# Designing a minibinder for immunity protein Imm6

A loop tyrosine stands out at this site on the bacterial immunity protein Imm6, alongside helices bearing tryptophans, leucines and acidic residues. A 63-residue minibinder meets this surface with its second and third helices. All structures and binding outcomes here are computed predictions, not measurements.

Target sequence: MQEKGDHWSGLIGGYRIPYDPRPALQAIEQGKAELAWEELWENLYHQGDVGSASYAAVPEIVRIIAHTEKPDWNTYALISTIEEARLSEHNPPVPEWLEPAYQEAWKRVPELALVHLAPASDETLICSILAALAQAKGQTTLGKLALLTERELQEIIADYS

Starting binder: MKLSEFLDEVKERAKSLPPEELDEFMYSALDEYFSEVDGLTRFEKLKIEIYVWIAVMGYGRRR

Predicted complex (target, then binder):
């Protein structure tokens, strides 16, 4: 059986075209984050569509989270959005070779999220952390709603009352 | 078009659609709105996706 060769070749993003997330992830680790996050969002998630490149990015993003004292809101928001989208039947499953790393990454998320949540004061970061926590615990609807601020949720509720 | 007017249209259309058509409608409406509105940040687009999802879930038929 096979080589563990270049599994990264042929990975597809949310637009169903080949995309390798490694260069953008490396740029984030080197402190050149702004354009790198936009590239990752553009290629890994499109309106409920994700792909194998999206899943391959999750263990790497969790590794970055684990070595960061003050994570960017993009980290928790993107992995939360990918996991929520993965649950839709129109998206492909996590490839078998990646599944152990994907599951292990999500097992780490609750502890990492709690460590980062405690000192967090930026509202966007707080929402993204709460969303990822909810997804890690299988609370999919809660995780989706957690990306909205308290005020935004109150406005939605007022519209429906 | 204003976001509030767009969301009102989404709510009205969702009432008349069968459940299996709601997802496709939601993303097609988002595509149209995003093609007409400039200057949205990534975070704002993500929030608008959630607003539309809530409208569809609140007004769409679930049977």
């Amino acid at each position: 059986m096979q080589e563990k060769g270049d599994h990264w070749s042929g990975l597809i993003g949310g637009y169903r075209i080949p995309y390798d997330p490694r260069p953008a992830l490396q740029a984030i680790e080197q402190g050149k984050a702004e354009l790198a996050w936009e590239e990752l969002w553009e290629n890994l998630y499109h309106q409920g569509d994700v792909g194998s490149a999206s899943y391959a990015a999750v263990p790497e993003i969790v590794r970055i989270i684990a070595h960061t004292e003050k994570p960017d809101w993009n980290t928790y928001a993107l992995i939360s959005t990918i996991e929520e989208a993965r649950l839709s039947e129109h998206n492909p499953p996590v490839p078998e070779w990646l599944e152990p790393a994907y599951q292990e990454a999500w097992k780490r998320v609750p502890e990492l999220a709690l460590v980062h949540l405690a000192p967090a004061s930026d509202e966007t970061l707080i929402c993204s952390i709460l969303a990822a926590l909810a997804q890690a615990k299988g609370q999919t609807t809660l995780g989706k709603l957690a990306l909205l601020t308290e005020r935004e949720l109150q406005e939605i509720i007022a519209d429906y009352s | 078009m204003k976001l509030s007017e767009f969301l009102d249209e989404v709510k009205e259309r969702a009432k008349s659609l069968p459940p299996e058509e709601l997802d496709e409608f939601m993303y097609s409406a988002l595509d149209e709105y995003f093609s007409e509105v400039d200057g949205l940040t990534r975070f704002e687009k993500l929030k608008i996706e959630i607003y539309v999802w809530i409208a569809v879930m609140g007004y769409g038929r679930r049977r």

Each variant is built on and compared with the working design, the best so far, which is initially the starting binder.

## Lys47Phe and Tyr51Phe

How do these mutations change binding?

Result: They sharply erode predicted binding. In binder helix 3, Lys47 forms a salt bridge with target Glu152 and lies against Leu148, while binder Tyr51 touches target Leu148 and Ile156. The variant has no reliable placement. Losing the charge or the hydroxyl could be responsible.

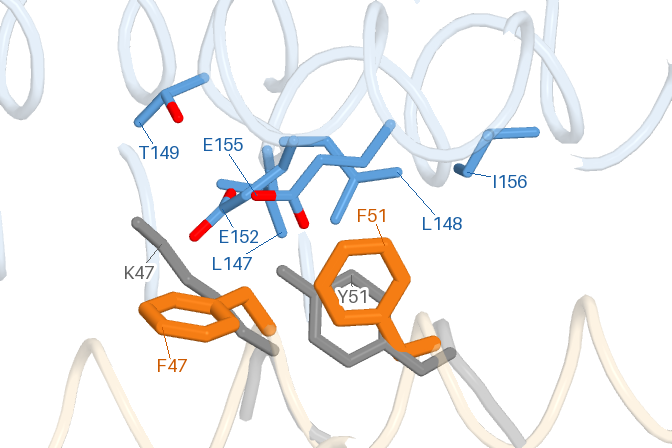
Lys47Phe and Tyr51Phe, with old side chains gray and new ones orange, near target Leu148, Glu152 and Ile156 in blue. Throughout, dashed lines are the polar contacts of just the one model drawn; the description keeps to bonds found in a majority of the models.

## Lys47Leu and Trp53Ile

What effect does this pair have?

Result: Strongly unfavourable, as modelled binding suffers badly. Leucine cannot keep the salt bridge to target Glu152, and isoleucine replaces a helix 3 ring resting on target Lys144. No dependable complex emerges, and neither mutation can be blamed alone.

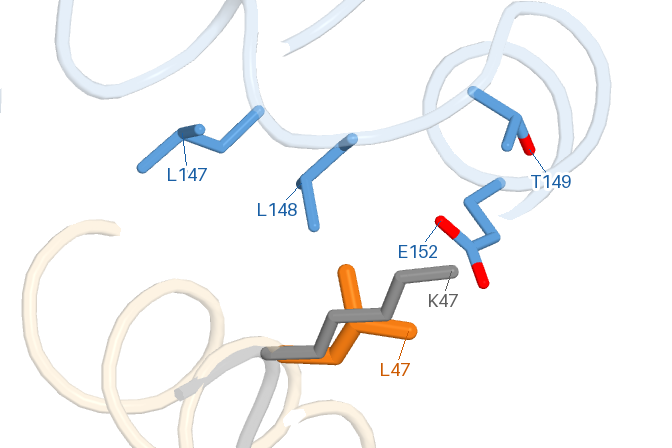
Lys47Leu overlaid on the earlier pose, near target Leu148 and Glu152.

## Trp53Leu and Ile54Glu

Does this variant enhance binding?

Result: No, it greatly reduces predicted binding. Binder Trp53 touches target Lys144, and binder Ile54 nestles among target Leu145, Ile156 and Tyr160. The new arrangement is uncertain, but a charge in that hydrophobic patch is plausibly costly.

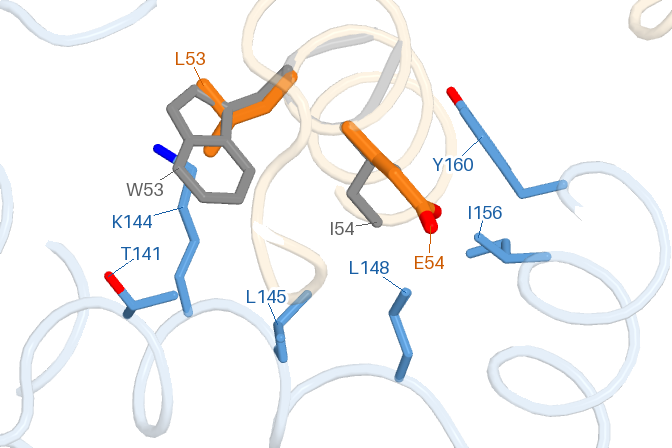
Trp53Leu and Ile54Glu overlaid on the earlier pose, near target Lys144, Leu145, Ile156 and Tyr160.

## Ile50Glu

What does this mutation do to binding?

Result: It severely erodes computed binding. Ile50, in binder helix 3, fits against target Lys144, Leu147 and Leu148. With glutamate, the binder finds no convincing position. Shielding a carboxylate from water beside leucines probably costs more than the nearby lysine can repay.

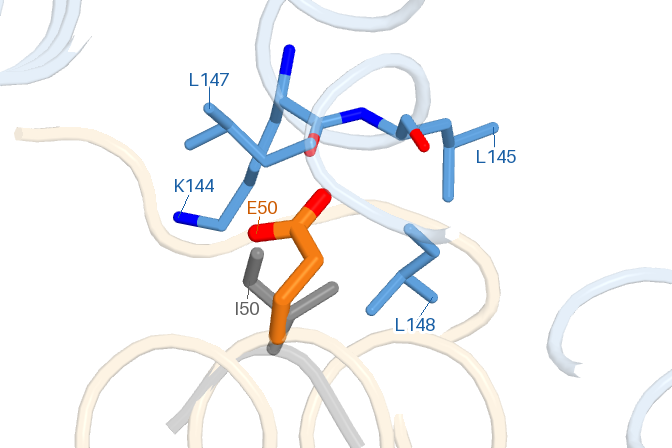
Ile50Glu overlaid on the earlier pose, near target Lys144, Leu147 and Leu148.

## Glu49Tyr and Ile54Tyr

What is the effect of these tyrosines?

Result: Very unfavourable for predicted binding. Glu49, in binder helix 3, hydrogen-bonds to the target's loop tyrosine, Tyr45, and touches target Gln47. The variant's contacts cannot be trusted. It may lose that bond, crowd the hydrophobic patch around binder position 54, or both.

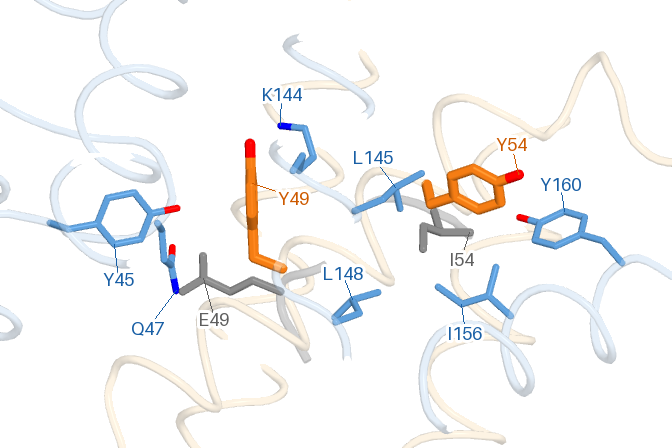
Glu49Tyr and Ile54Tyr near target Tyr45, Gln47, Ile156 and Tyr160.

## Tyr27Arg and Asp31Ser

Do these mutations enhance binding?

Result: No, predicted binding is about the same, and neither is kept. In binder helix 2, Tyr27 lies against target Gln47 and Gly48. Arginine instead forms a salt bridge with target Asp49 and hydrogen bonds with His90 and the Gln47 backbone. Binder Ser31 only grazes Gln47, losing the hydrogen bond Asp31 makes. Gains and losses may cancel.

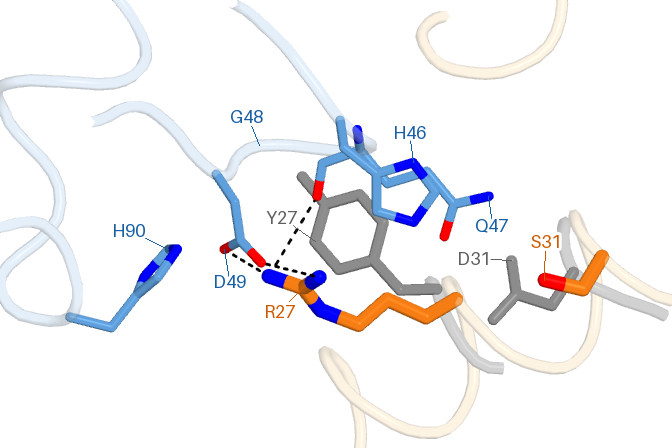
Tyr27Arg and Asp31Ser near target Gln47, Asp49 and His90.

## Leu22Trp and Asp23Arg

How does this pair change binding?

Result: It boosts predicted binding, and both mutations enter the working design. Neither original helix 2 residue touches the target consistently, nor does the new Trp22. Binder Arg23, however, forms a salt bridge with target Asp49 and both leans on and hydrogen-bonds to target His90. Binder Leu46 also gains contact with target Tyr45. Turning a negative charge positive near an aspartate is the likeliest explanation, although Asp23Arg is not tested alone.

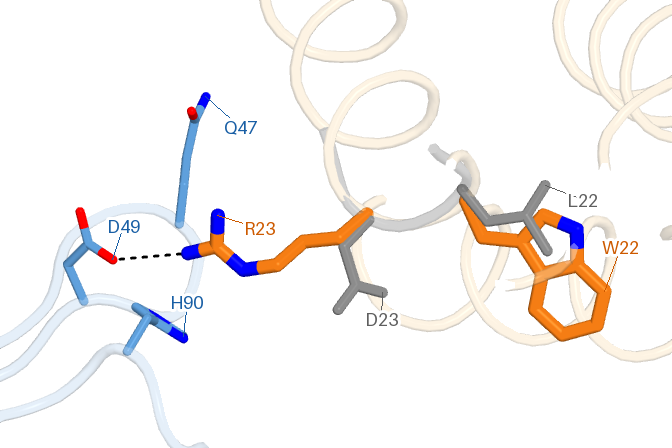
Leu22Trp and Asp23Arg with target Gln47, Asp49 and His90.

## Tyr27Asp and Leu46Asp

What effect do these aspartates have?

Result: Highly unfavourable, with modelled binding falling steeply. Binder Tyr27 rests on target Gln47, and binder Leu46, in helix 3, on target Trp41 and Tyr45. The variant lacks a credible binding mode, probably because short, charged side chains replace this packing poorly.

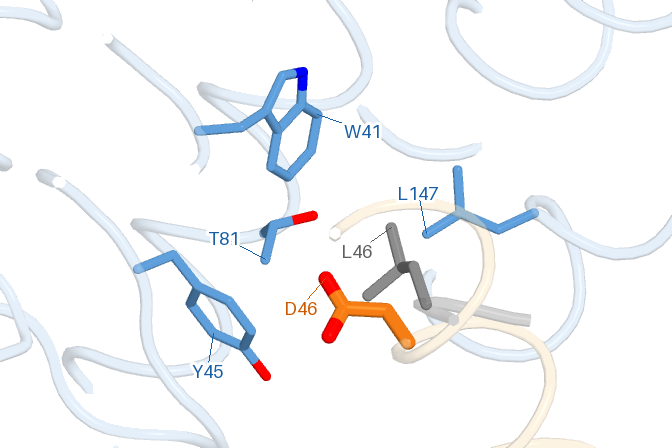
Leu46Asp near target Trp41, Tyr45, Thr81 and Leu147.

## Phe43Tyr and Glu49Phe

Does this combination enhance binding?

Result: No, predicted binding drops a long way. Phe43, in binder helix 3, sits against target Trp73 and Thr124, where an added hydroxyl may fit badly. Binder Phe49 cannot reproduce glutamate's hydrogen bond to target Tyr45. With no trustworthy structure, either explanation remains open.

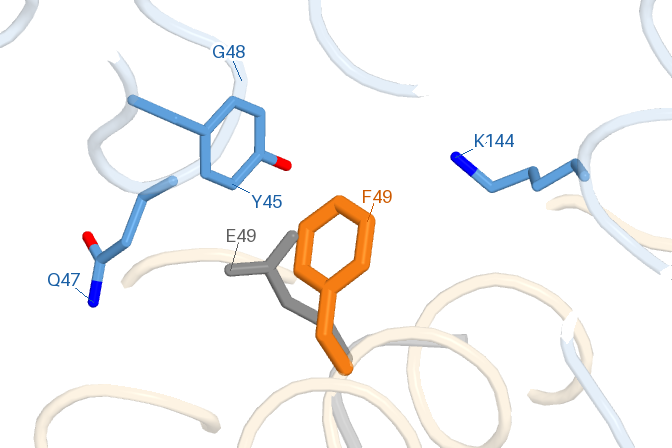
Glu49Phe overlaid on the earlier pose, near target Tyr45 and Gln47.

## Trp53Phe

How does a smaller ring change binding?

Result: It leaves computed binding much as it is, and Trp53 stays. Both binder side chains lie against target Lys144, suggesting that phenylalanine supplies enough surface for this contact.

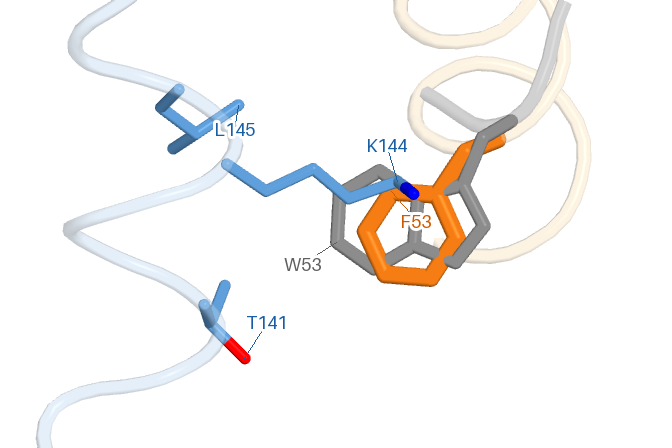
Trp53Phe near target Thr141, Lys144 and Leu145.

## Arg23Ser and Glu49Leu

What is the effect of these mutations?

Result: Strongly unfavourable in the prediction. Serine cannot reproduce binder Arg23's salt bridge to target Asp49 and is probably too short to reach His90. Leucine lacks the carboxylate that bonds to target Tyr45. The binder's placement becomes uncertain, and both losses could contribute.

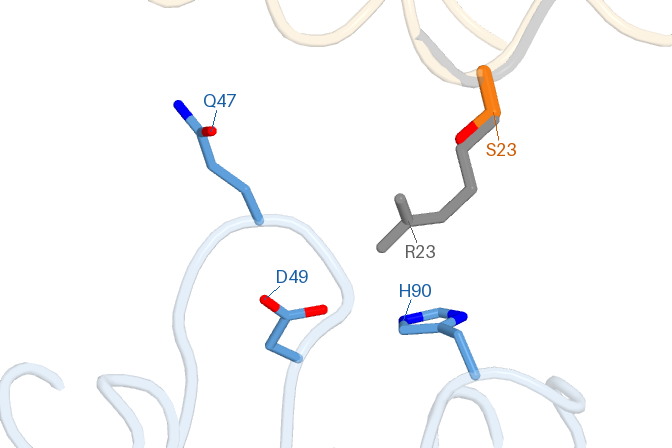
Arg23Ser overlaid on the earlier pose, near target Asp49 and His90.

## Glu49Met

Does methionine enhance binding?

Result: No, it reduces predicted binding. Binder Met49 settles against target Tyr45 and Gln47, but glutamate's hydrogen bond to Tyr45 is gone. Nonpolar contact apparently does not make up for it.

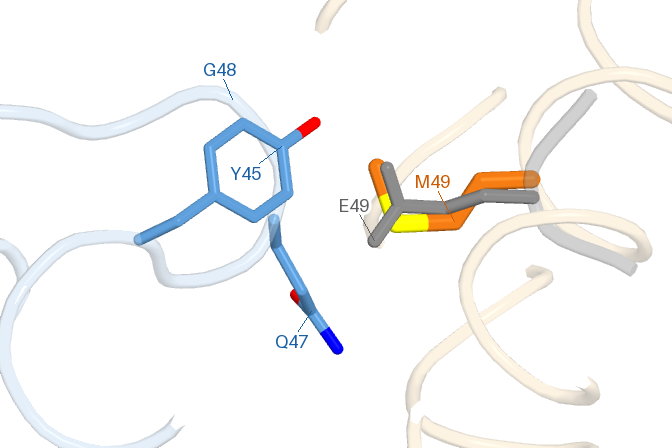
Glu49Met near target Tyr45, Gln47 and Gly48.

## Tyr51Thr and Tyr59Ala

How do these smaller residues change binding?

Result: They leave modelled binding roughly unchanged and are not carried forward. Binder Thr51 only brushes target Leu148 and Ile156, where tyrosine makes fuller contact. Further along helix 3, Ala59 gives up the contact with target Tyr160. Both rings therefore appear dispensable.

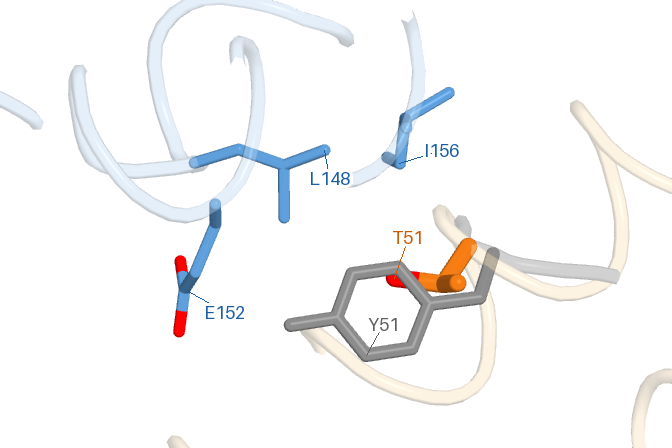
Tyr51Thr near target Leu148, Glu152 and Ile156.

## Glu49Leu

What effect does this mutation have alone?

Result: Very unfavourable, as predicted binding suffers heavily even with binder Arg23 present. The bond to target Tyr45 cannot form, and no reliable complex appears. Branched leucine may adapt to the target loop less readily than flexible methionine.

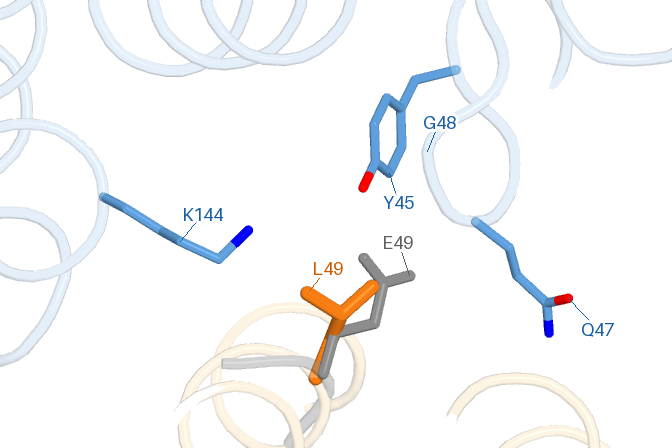
Glu49Leu overlaid on the earlier pose, near target Tyr45 and Gln47.

## Ile50Tyr

Does tyrosine here enhance binding?

Result: No, it greatly reduces computed binding. Binder Tyr50 keeps contact with target Lys144 and Leu147 but loses Leu148. Elsewhere, binder Arg23 gains a hydrogen bond to the target Gln47 backbone, and binder Tyr51 meets target Glu152. These contacts hardly explain so large a drop, though the ring may fit poorly.

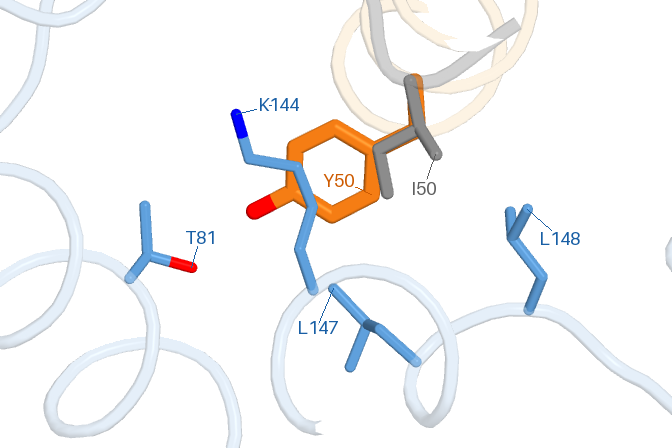
Ile50Tyr near target Lys144, Leu147 and Leu148.

## Arg42Ser

What does serine here do to binding?

Result: It boosts predicted binding and joins the working design. Arg42, in binder helix 3, touches target Trp41 and forms a salt bridge with target Glu42. Serine keeps the Trp41 contact and trades the bridge for side-chain and backbone hydrogen bonds with target Glu38. Binder Phe43 gains target Trp41 while losing Thr124, binder Leu46 reaches target Thr81, and binder Glu49 regains target Gln47. The smaller residue may let the helix seat more snugly.

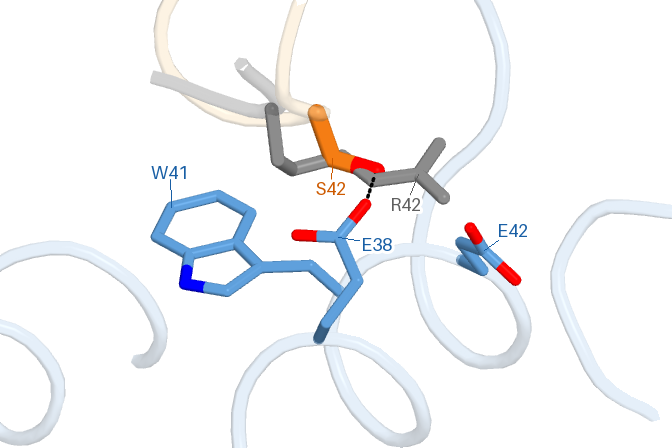
Arg42Ser near target Glu38, Trp41 and Glu42.

## Leu22Trp, Asp23Arg and Arg42Ser together

The best design overall carries these mutations and is predicted to bind far better than the starting binder.

Final binder: MKLSEFLDEVKERAKSLPPEEWREFMYSALDEYFSEVDGLTSFEKLKIEIYVWIAVMGYGRRR

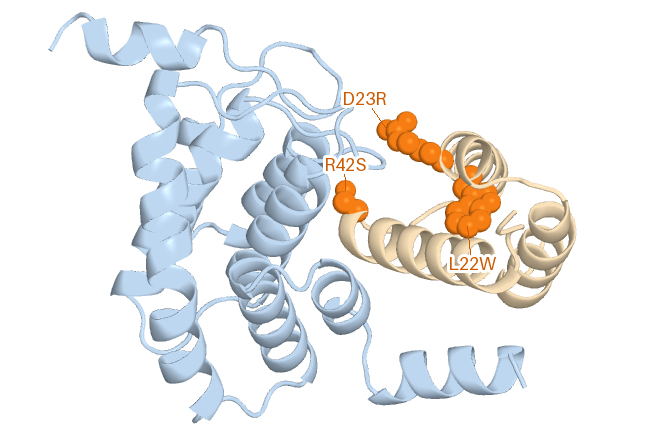
The final complex, with Imm6 pale blue, the binder pale orange, and Leu22Trp, Asp23Arg and Arg42Ser as orange spheres.

## What Imm6 wants from a binder

The predictions favour a hydrophobic face on binder helix 3 with well-placed polar partners. Single mutations give the clearest guidance: isoleucine at binder position 50 against target Leu147 and Leu148, glutamate at 49 to bond with target Tyr45, and a small serine at 42 to bond with target Glu38.

Paired mutations suggest, less firmly, keeping binder Phe43, Leu46 and Ile54 for hydrophobic packing, and binder Lys47 opposite target Glu152. On helix 2, the predictions favour the variant with arginine at 23 reaching target Asp49 and His90. Binder positions 51, 53 and 59 tolerate some smaller side chains, and 27 and 31 accept a joint polar swap.

The changes to avoid, as modelled, are a nonpolar or aromatic residue at binder position 49, an acid or bulky ring at 50, and probably acids at 46 and 54, where the target presents hydrophobic surface.